Client: The target is a putative metal-dependent hydrolase from a Bacteroidota bacterium: MENIDLLKYPQGRFEYSKTYSSADTRQHIAVITEFPKKLSALAVSLTPEQLEKSYRPGGWNAKQIINHLADSHMNALIRLKLTLTENKPTIKPYDQDGWANLEDGKNTPVAVSLSLIDGIHQKLSLILNTLSETDFQKVYIHPEYNKEFKLEEMIALYAWHGRQHYEHLKIIKNL

The starting binder is a nanobody, numbered straight along its chain: QVQLQESGGGLVQAGGSLRLSCAASGNTYSINVMGWYRQAPGKEREFVAAIFRSGETNYADSVKGRFTISRDNAKNTVYLQMNSLKPEDTAVYYCASNYNAYWGQGTQVTVSS

Predicted complex (target, then binder):
């Protein structure tokens, strides 16, 4: 029996509906700030052959993972800004498999998406480093979950999300 | 377009040293990272070392402490200083830029026992 769940979630699933101390949240912000540098160091070590490999049967290849990180974290920046400028905004979910299988999801050169990720994370860091404890309690509504998501949870989620896909790339590196 | 040209390969005794060079030409302002990869006979290509525009470097574990990557921005050239060479370092060494977007033709390094 193939243990697809361990390949899909190498550090386990994200635990929703947790609360975080201010210190935890600031640690997650530091993870987000450092992510592009760590990602670029790993990505440069992938050969052309490895870029075309998937981390599991039916999973995305390394190019799609890197392109998805740009798409996903662009949505994170948008959701952050909506939450800071509106009262309990409803965000728009997106079809991540659909996006990953569009032409740009499959075929964007990784240098392009790595540059996007770097720019997105610089903007995220500028905003996130200004946030108060009150700001961490601001919420957005995800229409598919019937719950409010606090910014402290969103910050934790995207720190986890970057790490999760980093681990997928490490799996590919070791194949 | 970017063109990459390697040089400096050859035959060397185990324990010896070689210095590889990779000269870049064309649209060199677009280069964010340059690196070295190698392929031994019958094996898959593997990462060796890279240097970013920032000056930061990254090395494969198998070469750490023996190989040093450096850059001469005035010449648009990246160097790989290979010390304490071992027979297992025998390979064709390829220069590449921008996460494998551009590749050189390769240079042979042979380390005799």
């Amino acid at each position: 029996m193939e243990n697809i769940d361990l390949l899909k979630y190498p550090q386990g699933r994200f635990e929703y509906s947790k609360t975080y101390s201010s210190a935890d949240t600031r640690q997650h912000i530091a993870v987000i700030t450092e992510f592009p540098k760590k990602l670029s160091a790993l990505a440069v070590s992938l050969t052309p052959e490895q870029l075309e490999k998937s981390y599991r049967p039916g999973g995305w290849n390394a190019k799609q993972i890197i392109n998805h990180l740009a798409d996903s974290h662009m949505n994170a920046l948008i959701r952050l800004k909506l939450t800071l400028t509106e009262n309990k905004p409803t965000i728009k979910p997106y079809d991540q498999d659909g996006w990953a299988n569009l032409e740009d999801g499959k075929n964007t050169p990784v240098a392009v998406s790595l540059s996007l990720i770097d720019g997105i994370h610089q903007k995220l860091s500028l905003i996130l480093n200004t946030l108060s404890e009150t700001d961490f309690q601001k919420v957005y509504i995800h229409p598919e979950y019937n719950k409010e998501f606090k910014l402290e949870e969103m910050i934790a989620l995207y720190a986890w999300h970057g790490r999760q896909h980093y681990e997928h790339l490490k799996i590919i590196k070791n194949l | 377009q970017v063109q990459l040209q390697e040089s400096g390969g050859g035959l060397v005794q185990a324990g010896g040293s070689l210095r590889l060079s990779c000269a870049a030409s064309g649209n060199t302002y677009s280069i964010n990272v340059m690196g070295w990869y190698r392929q031994a006979p019958g094996k898959e290509r593997e990462f060796v070392a890279a240097i970013f525009r920032s000056g930061e470097t990254n090395y494969a574990d198998s070469v750490k402490g023996r190989f040093t990557i450096s850059r001469d921005n005035a010449k648009n050239t990246v160097y790989l200083q290979m010390n304490s060479l071992k027979p297992e370092d025998t390979a064709v060494y390829y220069c590449a830029s921008n996460y494998n977007a551009y590749w050189g033709q390769g240079t042979q390094v042979t380390v005799s026992s």

Consultant: Every structure and change in binding I describe is a computed prediction rather than a measurement.

Client: The binder's Phe52, in CDR2, rests against the target's Ser40 and Val44. Weaker or stronger: the binder with Phe52Asp?

Consultant: Much weaker, by prediction. The mutant has no reliable placement on the target. Aspartate probably fails because it removes a ring covering the nonpolar Val44 and puts a charge there.

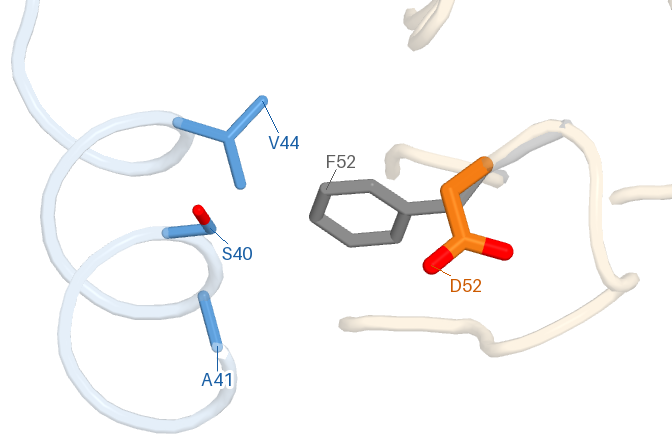
Phe52Asp beside target Ser40, Ala41 and Val44, with the old side chain gray, the new one orange and target residues blue. Only one of the repeated predictions is pictured each time, with dashes for its possible hydrogen bonds; the text follows the consensus of the predictions, so the two can differ.

Client: Phe52Tyr adds a hydroxyl to that same ring. What is your best estimate: does it strengthen, weaken or preserve binding?

Consultant: Weakens it greatly, by this estimate. Again no dependable complex emerges, which suggests that a ring is not enough and a polar tip is unwelcome. Phe52 stays.

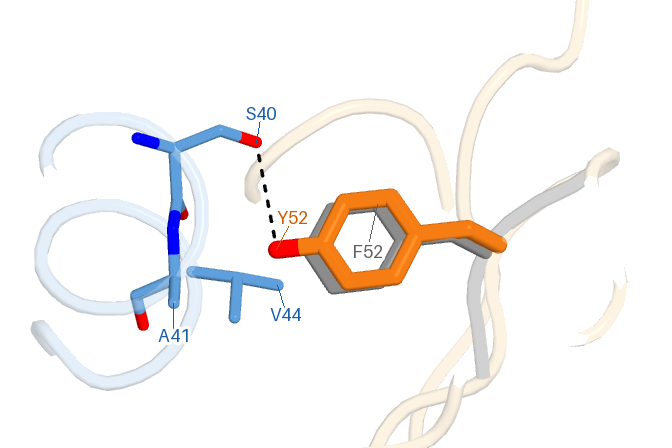
Phe52Tyr with target Ser40, Ala41 and Val44.

Client: The binder's Val33, in CDR1, also touches target Val44. Any binding benefit from Val33Leu?

Consultant: None. It's a large predicted liability, and the binder's position becomes uncertain. Several binder side chains converge on Val44, so there may be no room for a longer one.

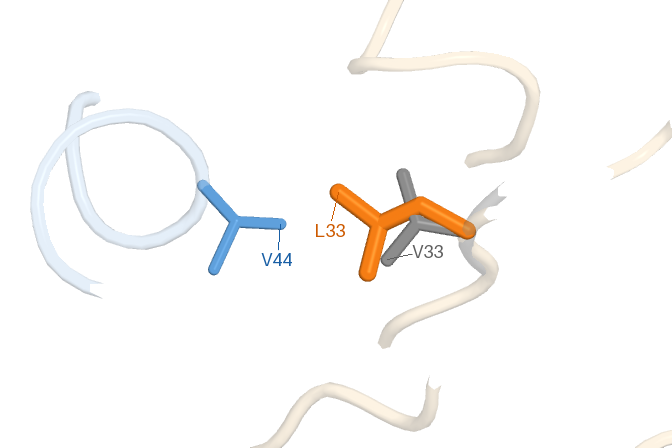
Val33Leu, laid onto the earlier design's pose, beside target Val44.

Client: The binder's Glu56, in CDR2, lies against target Lys37 and forms a salt bridge with it. In the model, does Glu56Trp tighten or loosen the complex?

Consultant: Neither; the modelled binding is about the same, so Glu56 stays. Tryptophan covers target Lys37 and Ala41, and binder Asn98 settles against target Ala111. The Lys37 salt bridge goes, as does one between binder Glu44 and target Lys53. The added packing may just offset the lost charge pairs.

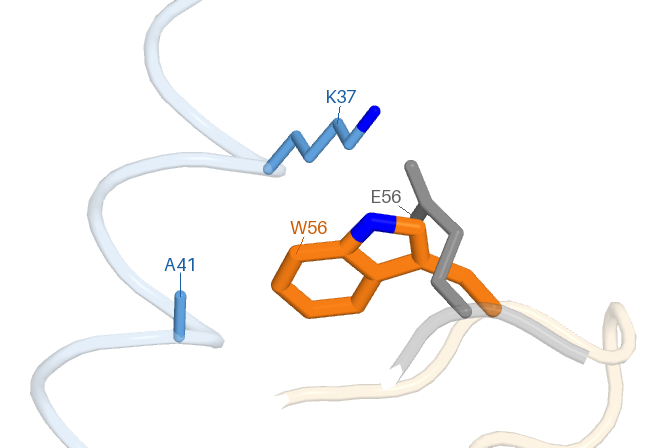
Glu56Trp with target Lys37 and Ala41.

Client: The binder's Tyr99, in CDR3, hydrogen-bonds to target Ser40 and nestles among Ser40, Ala43, Val44, Val110, Ala111 and Leu114. Does Tyr99Asn hurt binding?

Consultant: Yes, it hurts predicted binding badly, leaving no trustworthy bound arrangement. Tyrosine spans a mostly nonpolar patch between two helical stretches of the target, which a small, polar asparagine presumably cannot fill.

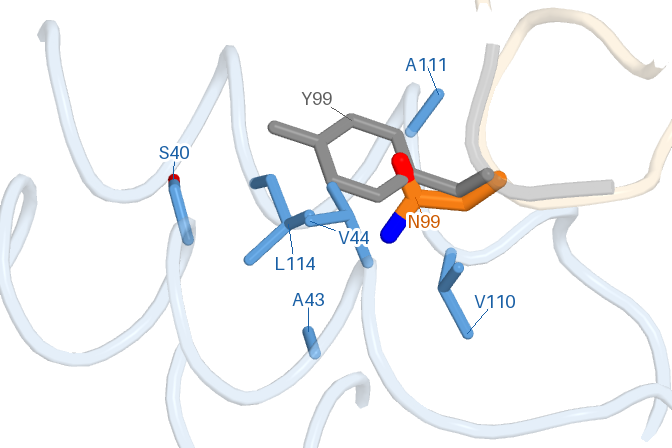
Tyr99Asn among target Ser40, Ala43, Val44, Val110, Ala111 and Leu114.

Client: The binder's Asn32, in CDR1, only grazes target Ser115. Weaker or stronger with Asn32Tyr?

Consultant: Weaker, in the prediction. The tyrosine merely brushes target Ala111, and such faint contacts don't explain the loss.

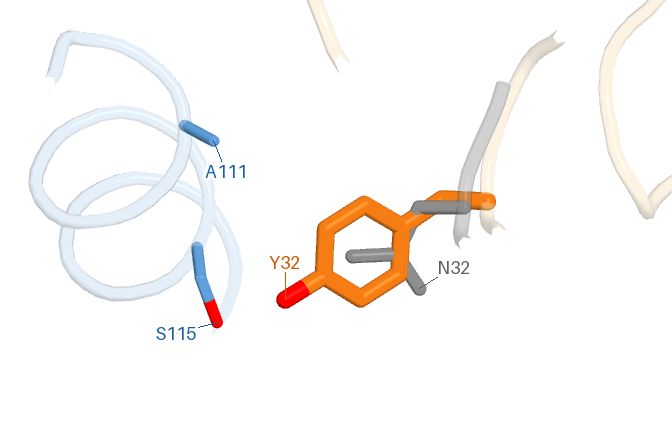
Asn32Tyr near target Ala111 and Ser115.

Client: The binder's Asn98, in CDR3, just reaches target Ala111. Would you estimate that Asn98Ala strengthens, weakens or preserves binding?

Consultant: Weakens, by this estimate. Alanine meets target Val44, but binder Asn100 loses its packing against target Pro48. Asn98 may help hold the loop in shape, a role that needs little direct contact.

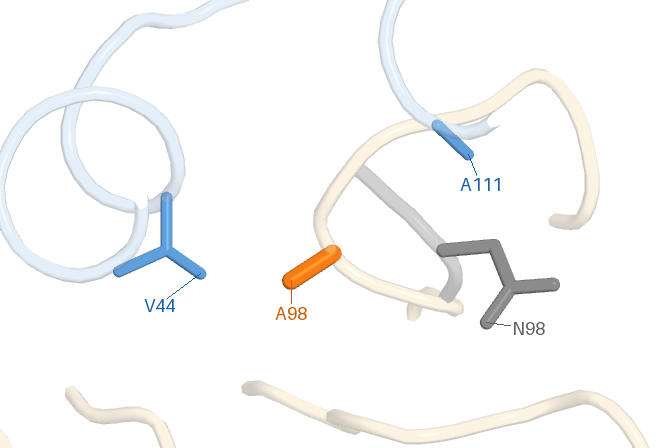
Asn98Ala with target Val44 and Ala111.

Client: The binder's Ala101, also in CDR3, has no lasting contact with the target. Any binding benefit from Ala101Leu?

Consultant: Yes, a predicted benefit. Leucine reaches Pro109 in a target loop, probably because its longer hydrocarbon chain bridges a gap that a methyl group cannot. This mutant becomes the baseline, the design on which substitutions are now made and judged.

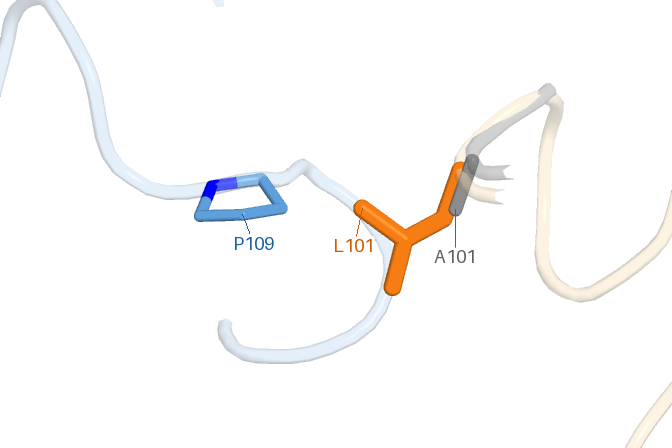
Ala101Leu beside target Pro109.

Client: Val33Ile adds one carbon to the binder valine that touches target Val44. Does it tighten or loosen the modelled complex?

Consultant: It loosens the modelled complex severely, and no convincing placement remains. Isoleucine keeps valine's branching near the backbone yet fails as leucine does, so size is the likelier problem.

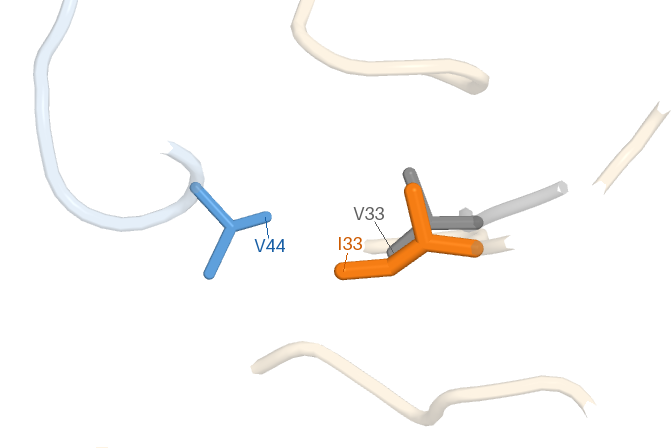
Val33Ile beside target Val44.

Client: Back at binder Asn32, with its glancing touch on target Ser115, does Asn32Leu hurt binding?

Consultant: No, predicted binding is essentially unchanged. Leucine only skims target Ala111 and Ser115, probably burying too little surface to matter. The baseline keeps Asn32.

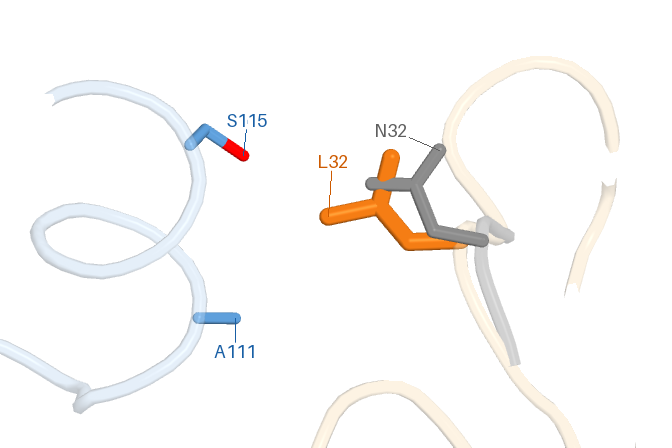
Asn32Leu near target Ala111 and Ser115.

Client: The binder's Leu101 sits against target Pro109. Weaker or stronger: the binder with Leu101Phe?

Consultant: Weaker, as computed, so leucine stays. Phenylalanine still touches Pro109, so the contacts alone don't account for it. A flat, rigid ring may simply fit this spot less well than a flexible, branched chain.

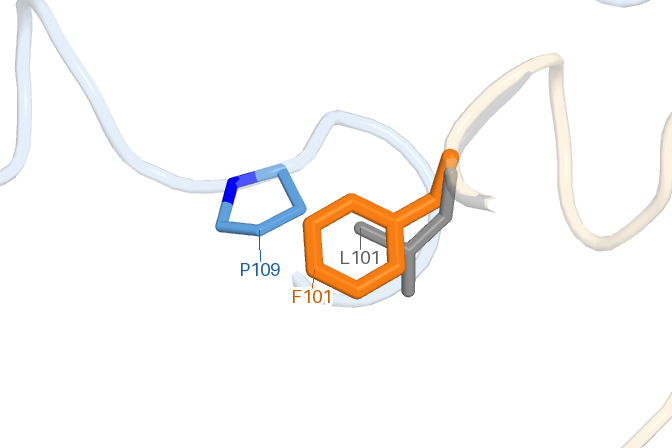
Leu101Phe beside target Pro109.

Client: The binder's Asn58, in CDR2, hydrogen-bonds to the backbone of target Ala41. By your best estimate, does Asn58Val strengthen, weaken or preserve binding?

Consultant: Strengthens, by this estimate. Valine gives up the hydrogen bond and presses against target Ala41 and Val44. An amide must shed water to form such a bond, so nonpolar packing probably pays better on this helix face. Val58 joins Leu101 in the baseline.

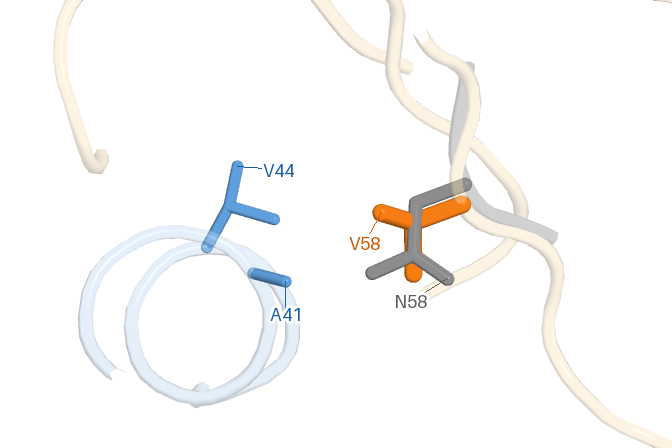
Asn58Val with target Ala41 and Val44.

Client: The binder's Asn100, in CDR3, hydrogen-bonds to the backbone of target Leu46 and leans on Pro48. Any binding benefit from Asn100His?

Consultant: Yes, a benefit is predicted. Histidine keeps the backbone bond and contacts target Thr47, Pro48 and Leu51, while binder Leu101 gains target Ala111. Binder Val33 stops packing against target Val44, and binder Tyr99 against target Ser40, though its hydrogen bond survives. The broader coverage seems to outweigh those losses, and His100 enters the baseline.

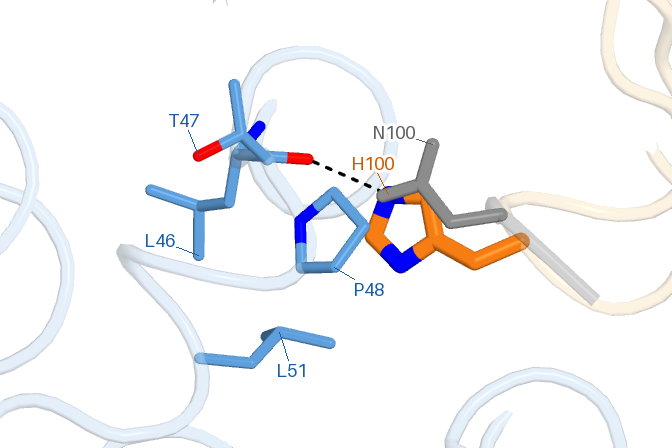
Asn100His with target Leu46, Thr47, Pro48 and Leu51.

Client: In this baseline, binder Tyr99 bonds to target Ser40 and covers Ala43, Val44, Val110, Ala111 and Leu114. Does Tyr99Asn tighten or loosen the complex here?

Consultant: It loosens the computed complex. Asparagine packs only against target Val110, and the binder's framework Arg45 loses its contact with target Pro48. The penalty is smaller than before, perhaps because the adopted substitutions help hold the binder in place.

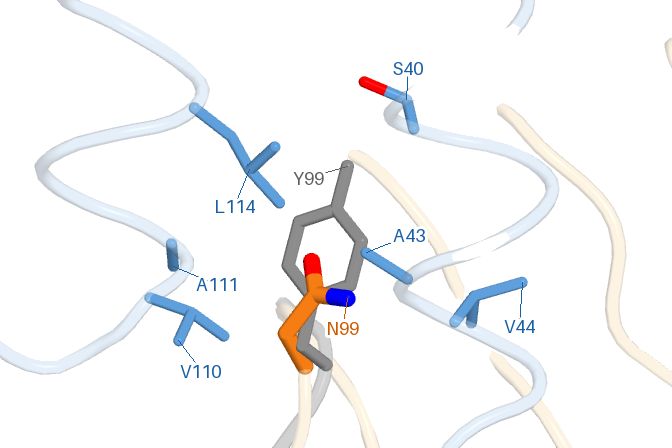
Tyr99Asn with target Ser40, Ala43, Val44, Val110, Ala111 and Leu114.

Client: The binder's Phe52 now lies over target Ser40, Ala41 and Val44. Does Phe52Tyr hurt binding on this baseline?

Consultant: Yes, it hurts predicted binding. Tyrosine still touches target Ser40 and hydrogen-bonds to its backbone, but leaves Ala41 and Val44. Binder Tyr99 loses its own bond to Ser40, and binder Arg45 comes off target Pro48. Satisfying the hydroxyl may draw the ring away from its nonpolar seat.

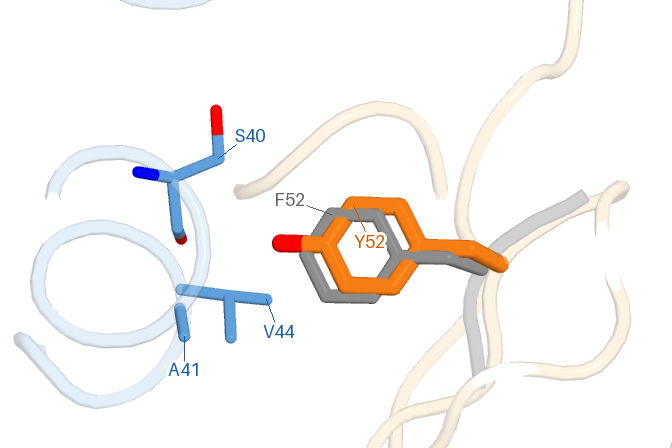
Phe52Tyr beside target Ser40, Ala41 and Val44.

Client: Tyr99Lys replaces the binder ring that bonds to target Ser40 and spans the two helical stretches. Weaker or stronger?

Consultant: Far weaker, by prediction. Lysine keeps the Ser40 bond but packs only against target Ala111 and Leu114. Binder Val58, His100 and Leu101 also lose target Val44, Leu51 and Ala111, respectively. The patch apparently needs the ring's breadth, and a charge there is probably costly.

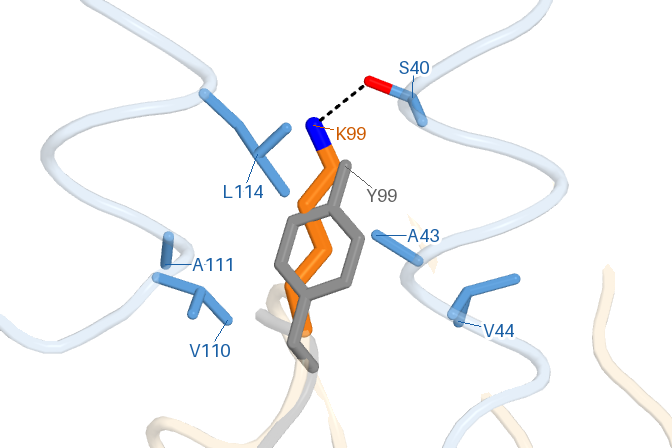
Tyr99Lys among target Ser40, Ala43, Val44, Val110, Ala111 and Leu114.

Client: The binder's His100 bonds to the backbone of target Leu46 and touches Thr47, Pro48 and Leu51. Do you expect His100Tyr to strengthen, weaken or preserve binding?

Consultant: I expect it to weaken binding sharply. Tyrosine retains those contacts, adds a hydrogen bond to the backbone of target Ala43 and packs against Leu46, while binder Arg45 loses target Pro48. That doesn't explain so large a drop, though the bigger ring might strain the fit. His100 stays.

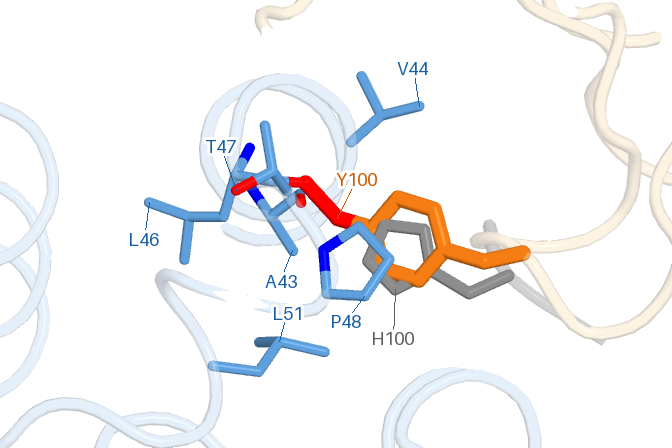
His100Tyr with target Ala43, Leu46, Thr47, Pro48 and Leu51.

Client: The binder's Thr57, in CDR2, makes no consistent contact with the target. Any binding benefit from Thr57Ile?

Consultant: No benefit and no harm, in the model. Isoleucine doesn't engage the target either, which probably explains why. Binder Arg45 loses target Pro48 here too, suggesting that this contact matters little by itself. Thr57 stays.

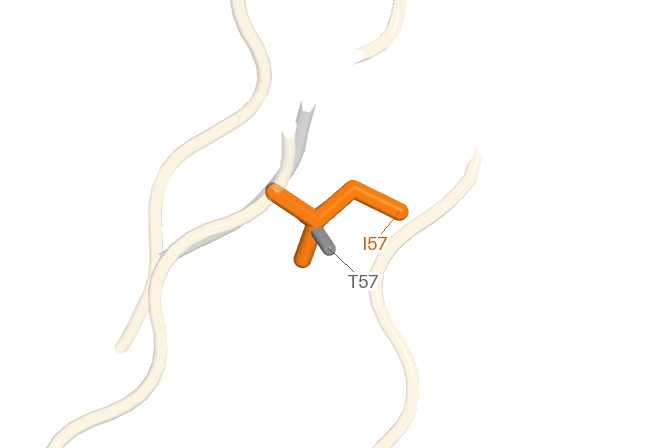
Thr57Ile, with no target residue close enough to be drawn.

Client: Which design comes out best overall?

Consultant: The one carrying Asn58Val, Asn100His and Ala101Leu. It is predicted to bind far better than the starting nanobody, and its interface is modelled with confidence.

Its sequence is: QVQLQESGGGLVQAGGSLRLSCAASGNTYSINVMGWYRQAPGKEREFVAAIFRSGETVYADSVKGRFTISRDNAKNTVYLQMNSLKPEDTAVYYCASNYHLYWGQGTQVTVSS

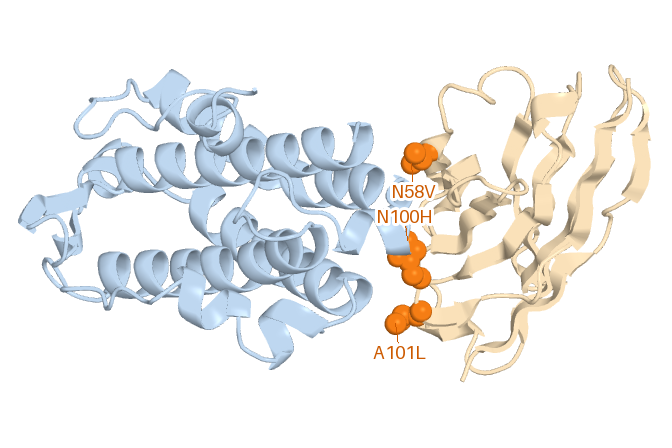
The whole final complex, with the target pale blue, the binder pale orange and the side chains that differ from the start as orange spheres.

Client: What does this target want from a binder?

Consultant: The predictions favor closely fitted nonpolar cover around target Val44, supplied by binder Phe47, Ala50, Phe52 and Val58. In CDR3, they favor tyrosine at 99 to span the two helical stretches, histidine at 100 to combine a backbone hydrogen bond with packing around target Pro48, and leucine at 101 to reach target Pro109 and Ala111.

Around that core, binder Glu44, Arg45 and Glu56 pair with target Lys53, Glu49 and Lys37, respectively, although tryptophan does about as well at 56. Binder Tyr37 bonds to the backbone of target Val44, and binder Trp103 rests on target Pro48, but no mutant tests the framework positions.

The predictions argue against a charge or hydroxyl at binder position 52, a small polar or charged residue at 99, alanine at 98 and tyrosine at 32. They also disfavor enlarging Val33, His100 or Leu101, so added bulk appears to help only where there is a gap to fill.